Antibody mutants against an Ancylobacter DUF6894 family protein

Target sequence: MPIYSFKWSGEELPTEVDLPDEHAAWSEAVMTLGQMLRELDGSFPTEGELEMEVQSETGATVGWISVKTGKGRPPSTHQE

Starting Fv (H: marks the heavy chain and L: the light, each numbered sequentially): VH: EVQLQESGPSLVKPSQTLSLTCSVTGDSGSYRYWSWIRKFPGNKLEYMGYIDYDGDPRYHPSLKSRISITRDTSKNQHYLQLSSVTTEDTATYYCANISRGYWGEGTLVTVSA VL: DIVLTQSPATLSVTPGDSVSLSCRASQSVSFLLHWYQQKSHESPRLLIKYAKMLESGIPSRFSGSGSGTDFTLSINSVETEDFGMYFCQQTNQFPLTFGGGTKLEIK

Folding the sequences together gives this model.
């Protein structure tokens, strides 16, 4: 079973988990982020960022998720 | 199941080099980070350092002049060398993969004349 | 180095009691704080990662709370197999550091 690496920004060492494929790894990342946000119980800073990167066992990036909070108007979306 | 086992001498004389081997068995081929941790008398734990997949180590600053962590991927083994030991280096030494939460059983090394 | 201070040093209880163990960090470690159990003559066992996330196979009577500098491990209705040492560990800043431990013992 392939190993996937889940690393939060600022963390020294990632968590590694056996998962069947990239789809399972991405689903795990989304669920883990959701659980983390729920467990913070509203104490996430009004200006802050929480980011997690998912890597395959070869070191290739599967994807990343970033949650950013800010005061004022949100930034514009990126152009193509 | 992945298992980690430390091995090496249980008694080392002051000024000598402590050398330990971590042997890893089971389905461990892709694990990226291998750590050494020691537990002093009195239950104080010290994280000594790790070696990553690329063979690049990182060491606790207080040990940097005396420590070497290396690996042999063909044997699935990781090694700790700690030079110029004193009685203050008496501890139970663990190899571990912190990223997976795996720890060896630990081996007590006594530094005594 | 980030210092993790655990209290109390020893906690004597009767099975069935509920307990809370404290870990305080000398500076914020965000949620990058983890809890281990170590029984006599055993290696450490990971209980909780990232302050609150219970590891697979760990009984639900264990829970974690806190963020930043103040963290708590709670055991709801202590069982006889729960007696032993408990350590917190941070992974926010190198070198990784452990707390001094709390001994949970039978009254």

Every structure and outcome here comes from computer prediction, not laboratory measurement.

Q: What follows from H: Y to A at position 33, Y to T at 50 and R to G at 100?

A: Predicted binding is weaker. The tyrosines lose their packing around target L13, and glycine cannot keep H:R100's salt bridge to target D18. Any of these losses could contribute.

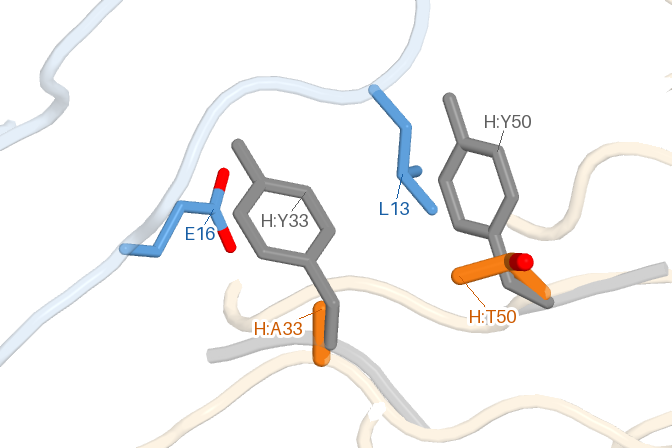
H:A33 and H:T50 near target L13 and E16, with the old binder overlaid on the new pose (old side chains gray, new orange, target blue). In every panel, a dashed line is a polar contact in that particular model; the text counts only contacts that most of the models share.

Q: What about L: N to R at position 92, in CDR-L3?

A: Predicted binding is essentially unchanged. Asparagine only grazes target G10, while arginine hydrogen-bonds to its backbone, apparently to little benefit. The parent stays.

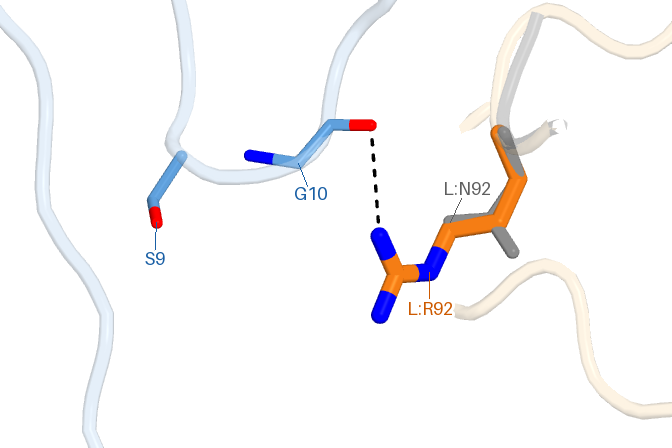
L: N to R at position 92, beside target S9 and G10.

Q: How does H: Y to N at position 31 and S to V at 99, with L: Y to K at 50, fare?

A: It is a poorer predicted binder, with no reliable pose. In the parent, H:Y31 rests on target I3 and H:S99 bonds to the target backbone. L:Y50 lies against target W8, E11 and M36 and hydrogen-bonds to E11 and T15, a combination lysine seems ill suited to reproduce.

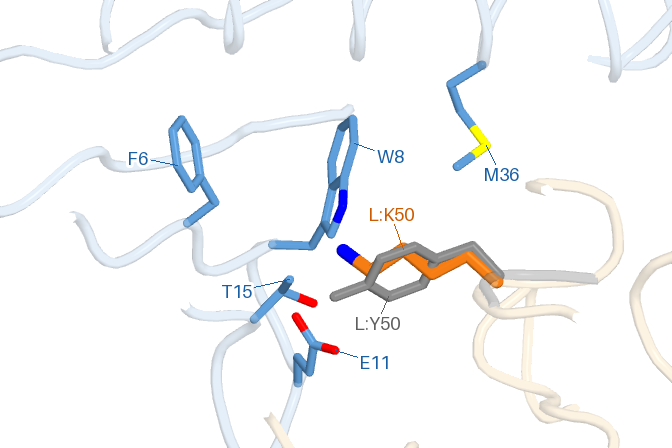
L: Y to K at position 50, overlaid on the parent's pose near target W8, E11, T15 and M36.

Q: And H: Y to H at position 31 and Y to L at 33, with L: Y to Q at 50?

A: Predicted binding is much weaker, and the placement is uncertain. Tyrosine packing on target I3, L13 and W8 is disturbed all at once, so no single mutation can be blamed.

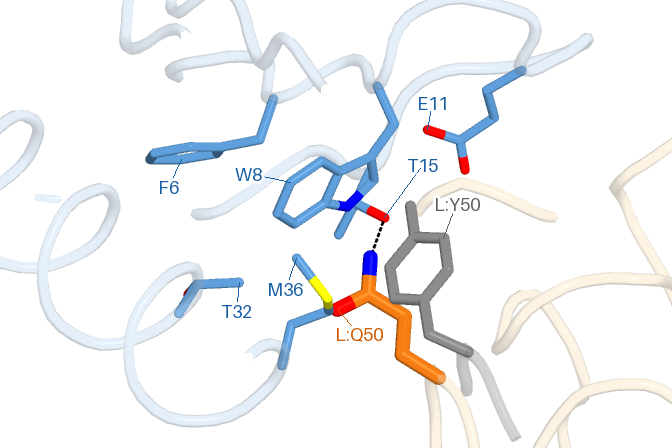
L: Y to Q at position 50, near target W8, E11, T15 and M36.

Q: What does H: Y to Q at position 50 do alone?

A: It makes a poorer predicted binder. This CDR-H2 tyrosine hydrogen-bonds to target E12 and packs against E12 and L13, whereas glutamine just brushes L13. L:L96 also loses its packing on E12, suggesting the ring helps organize this patch.

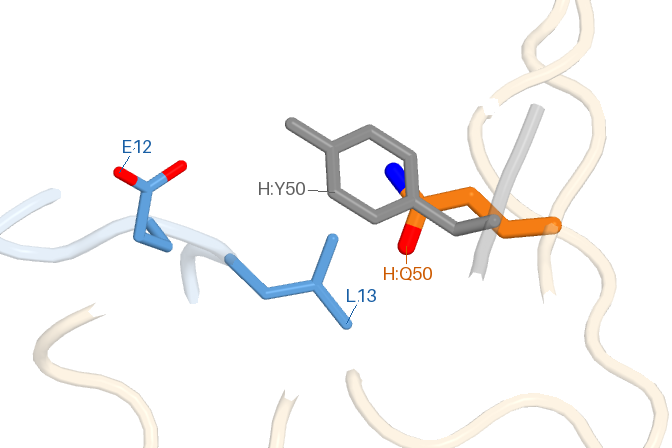
H: Y to Q at position 50, beside target E12 and L13.

Q: What happens with H: S to R at position 30, in CDR-H1?

A: Predicted binding is stronger, and this mutant becomes the parent. Arginine keeps serine's packing on target I3 but trades a hydrogen bond with E57 for one with the M1 backbone. Its reach and positive charge plausibly suit this acidic target.

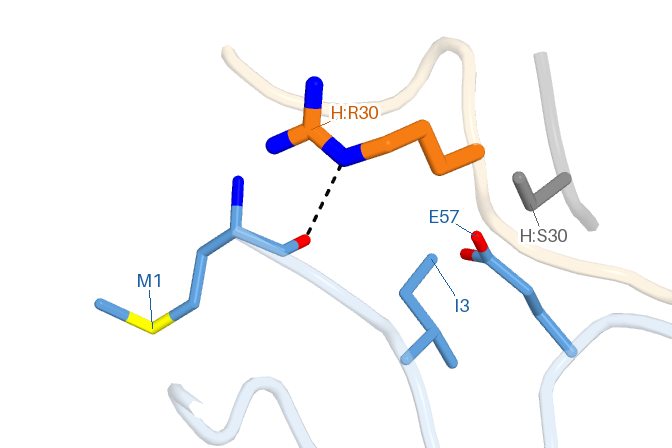
H: S to R at position 30, near target M1, I3 and E57.

Q: What about H: R to S at position 30 with L: L to V at 32?

A: This is a poorer predicted binder. Valine still packs on target E11, but serine loses the M1 bond and only skims I3. Reversing the previous gain is a likely cause, though valine may contribute.

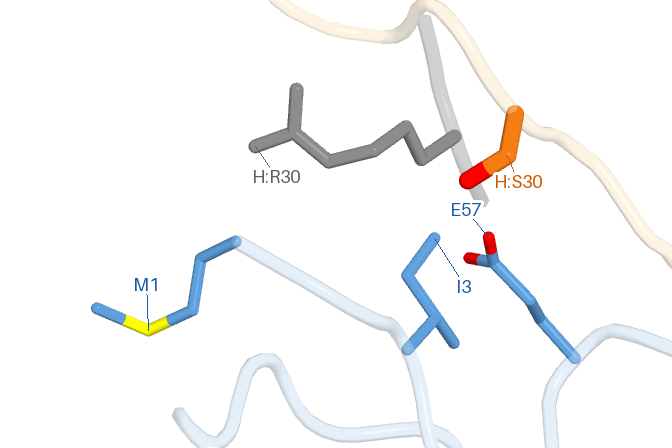
H: R to S at position 30, near target M1, I3 and E57.

Q: How do L: L to R at position 32 and K to R at 52 fare?

A: Predicted binding is far weaker, with no dependable pose. The parent's L:L32 packs on target E11, while L:K52 grazes E39 and L40. Nearby glutamates evidently do not guarantee a place for arginine.

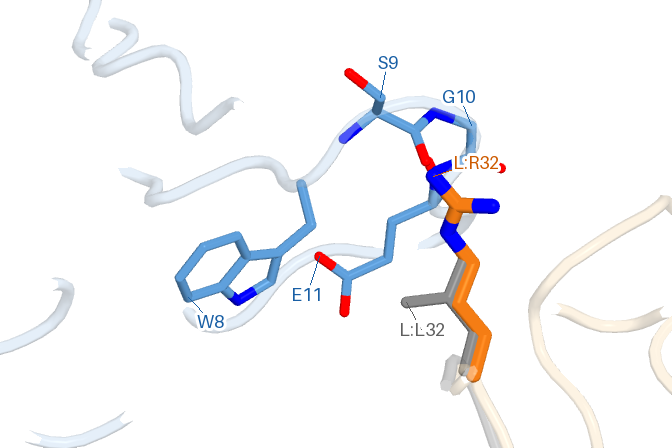
L: L to R at position 32, overlaid on the parent's pose near target W8, G10 and E11.

Q: What follows from H: Y to H at position 31 with L: N to Y at 92?

A: The mutant is a poorer predicted binder. Histidine loosens the packing on target I3, and the new tyrosine, like asparagine, hardly meets G10. H:R32 and H:S99 also lose hydrogen bonds, so the cost may be partly indirect.

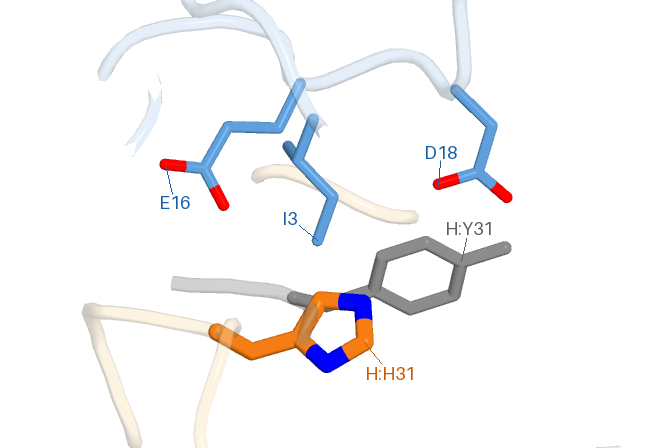
H: Y to H at position 31, near target I3, E16 and D18.

Q: And H: R to E at position 32 with L: Y to R at 50?

A: Predicted binding is much weaker, and no trustworthy pose emerges. H:R32's backbone bonds to target E16 in the parent, so a glutamate here may be repelled. The ring against target W8 and M36 is also removed.

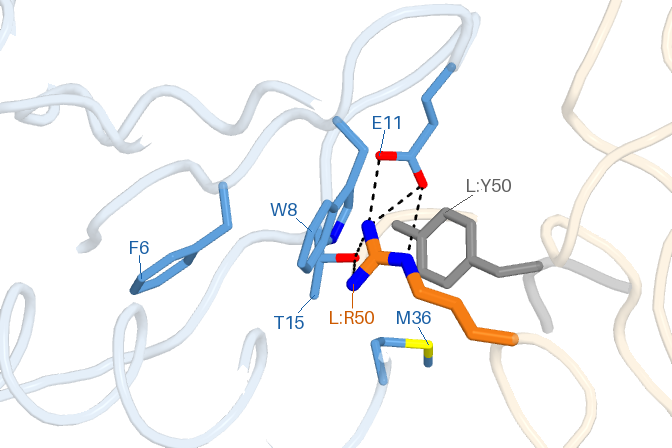
L: Y to R at position 50, near target W8, E11, T15 and M36.

Q: What about H: R to Y at position 30, R to T at 32 and R to K at 100?

A: Predicted binding weakens. Lysine preserves the salt bridge to target D18 and threonine hydrogen-bonds to E16, but tyrosine finds no lasting contact. Losing H:R30's hold on target M1 and I3 may matter.

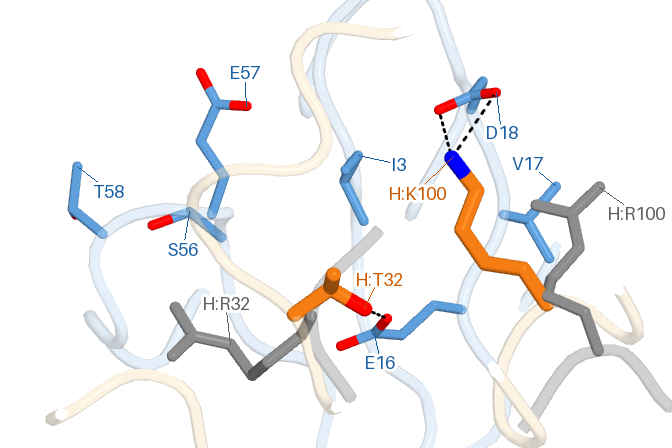
H: R to T at position 32 and R to K at 100, near target E16, D18 and E57.

Q: What comes of L: L to F at position 32, M to F at 53 and N to S at 92?

A: This is a better predicted binder, and all three mutations carry forward. L:F32 extends its packing from target E11 to W8 and G10. L:F53 adds target E39 to the helix contacts at Q35 and M36, and L:S92 hydrogen-bonds to the G10 backbone. Broader rings may fill these surfaces better, but the credit cannot be divided.

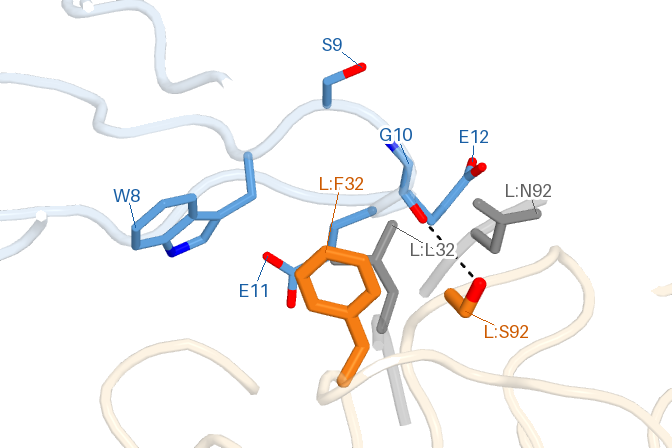
L: L to F at position 32 and N to S at 92, near target W8, G10 and E11.

Q: How does H: R to S at position 30 with L: F to Q at 53 fare?

A: Predicted binding is weaker. Serine packs on target I3 but misses M1. Glutamine hydrogen-bonds to target E39 in place of the ring's packing along the helix. Either change could be responsible.

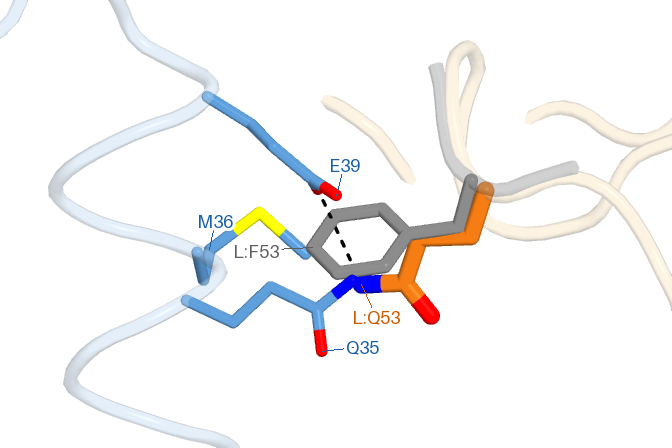
L: F to Q at position 53, beside target Q35, M36 and E39.

Q: What does H: Y to W at position 31 do?

A: It gives a poorer predicted binder. In this parent, tyrosine packs on target I3, E16 and D18 and hydrogen-bonds to D18. Tryptophan only brushes I3 and E16, and H:N97 loses its bond to E16, perhaps because the bulkier ring disturbs its neighbors.

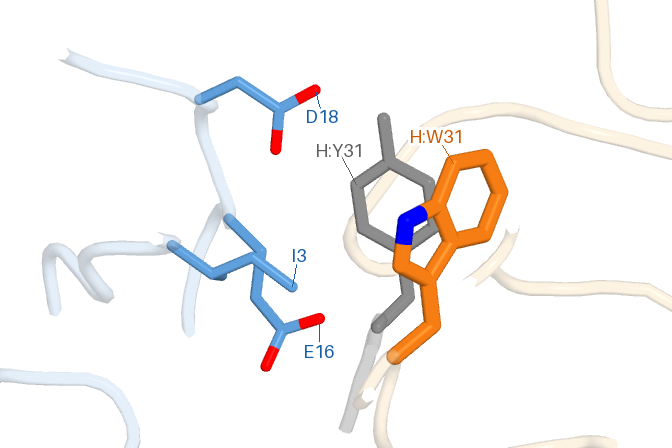
H: Y to W at position 31, near target I3, E16 and D18.

Q: And H: Y to G at position 31 with L: F to M at 53?

A: Predicted binding holds about level, and the parent stays. Glycine gives up most of tyrosine's contacts, while methionine still packs on target Q35 and M36. A new salt bridge from H:R30 to target E57 may compensate. Tryptophan's cost therefore seems to involve more than lost tyrosine contacts.

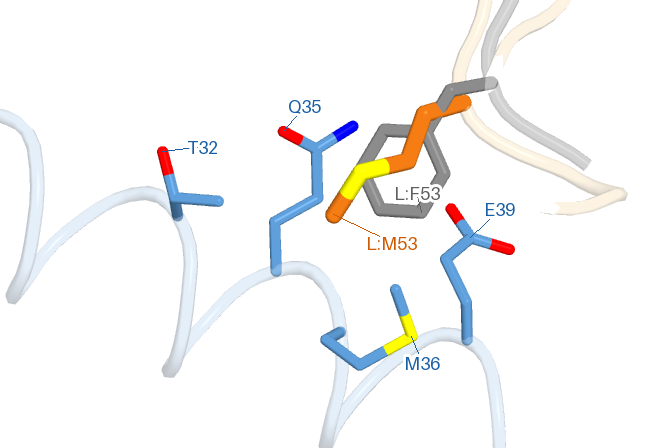
L: F to M at position 53, beside target Q35, M36 and E39.

Q: What follows from H: Y to F at position 53 and R to K at 58?

A: Predicted binding is stronger, making this the new parent. Tyrosine has no stable contact, but phenylalanine settles against the target loop at E57, T58 and G59, perhaps more easily without a hydroxyl. Lysine retains the salt bridge to target E12, and H:R30 gains one to E57. Neither mutation is tested alone.

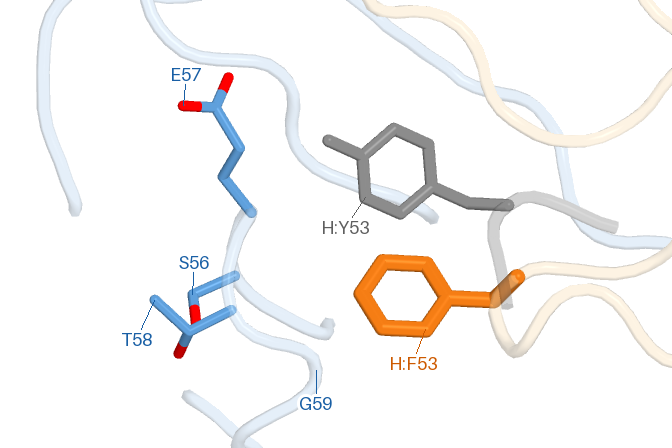
H: Y to F at position 53, near target E57, T58 and G59.

Q: What about H: Y to G at position 31, F to S at 53 and G to A at 101?

A: Predicted binding is about the same, so the parent is kept. Both rings' packing disappears, and alanine, like glycine, makes no lasting contact. H:S99 and H:R100 gain contacts with target E16, possibly offsetting the losses.

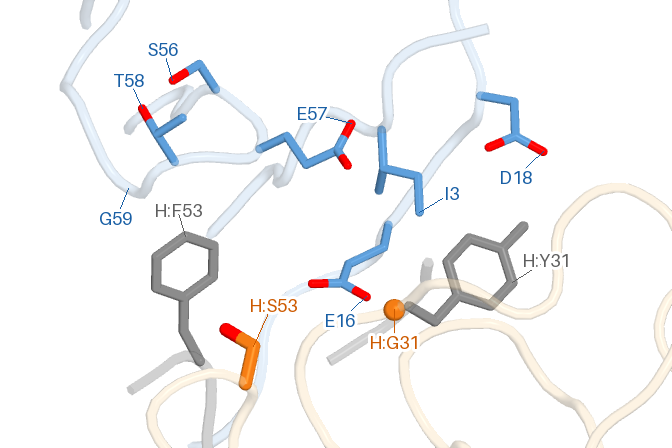
H: Y to G at position 31 and F to S at 53, near target I3, D18, E57 and T58.

Q: How does H: Y to G at position 50, with L: Y to M at 50 and S to K at 92, fare?

A: It is a far poorer predicted binder, with no convincing pose. The parent's tyrosines cover target E12 and L13 on one side and W8 and M36 on the other, while L:S92 bonds to G10. Removing both rings probably strips away central support.

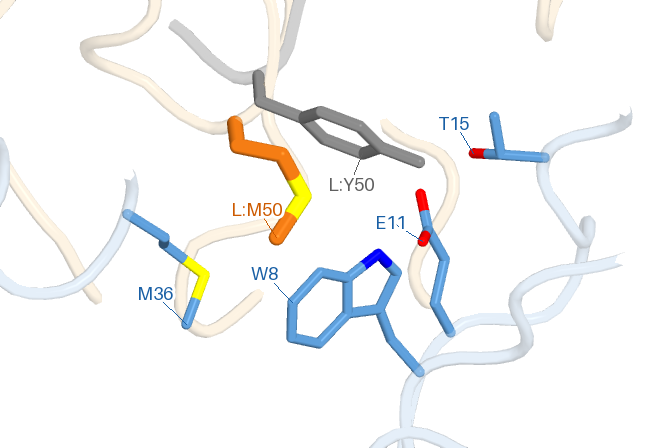
L: Y to M at position 50, near target W8, E11, T15 and M36.

Q: Which design is best overall?

A: The last parent is a much better predicted binder than the start, with a confidently modelled interface. It carries H:R30, H:F53, H:K58, L:F32, L:F53 and L:S92.

Final sequence: VH: EVQLQESGPSLVKPSQTLSLTCSVTGDSGRYRYWSWIRKFPGNKLEYMGYIDFDGDPKYHPSLKSRISITRDTSKNQHYLQLSSVTTEDTATYYCANISRGYWGEGTLVTVSA VL: DIVLTQSPATLSVTPGDSVSLSCRASQSVSFFLHWYQQKSHESPRLLIKYAKFLESGIPSRFSGSGSGTDFTLSINSVETEDFGMYFCQQTSQFPLTFGGGTKLEIK

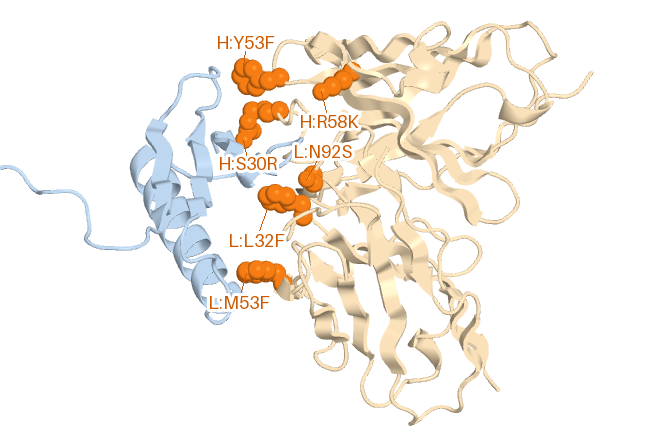
The final complex, with the target pale blue, the binder pale orange and side chains that differ from the start as orange spheres.

Q: What does this target want from a binder?

A: The predictions favor rings around target W8, M36 and the E11 to P14 loop. H:Y50 offers both packing and a hydrogen bond at target E12. L:Y50 does likewise at E11, and every mutant replacing it loses a reliable pose, though always alongside other mutations. H:Y33, L:F31 and L:F32 extend this aromatic surface.

Around it, the predictions favor arginine at H:30, reaching target M1, D18 and E57, and a positive side chain at H:58 for E12. Small, polar L:S92 fits beside target G10. Phenylalanine suits H:53 and L:53, although mutants with serine and methionine there, respectively, hold level.

The predictions argue against tryptophan at H:31 and glutamine at H:50 and, less directly, against an acid at H:32 or arginines added at L:32 and L:52 merely because the target is acidic.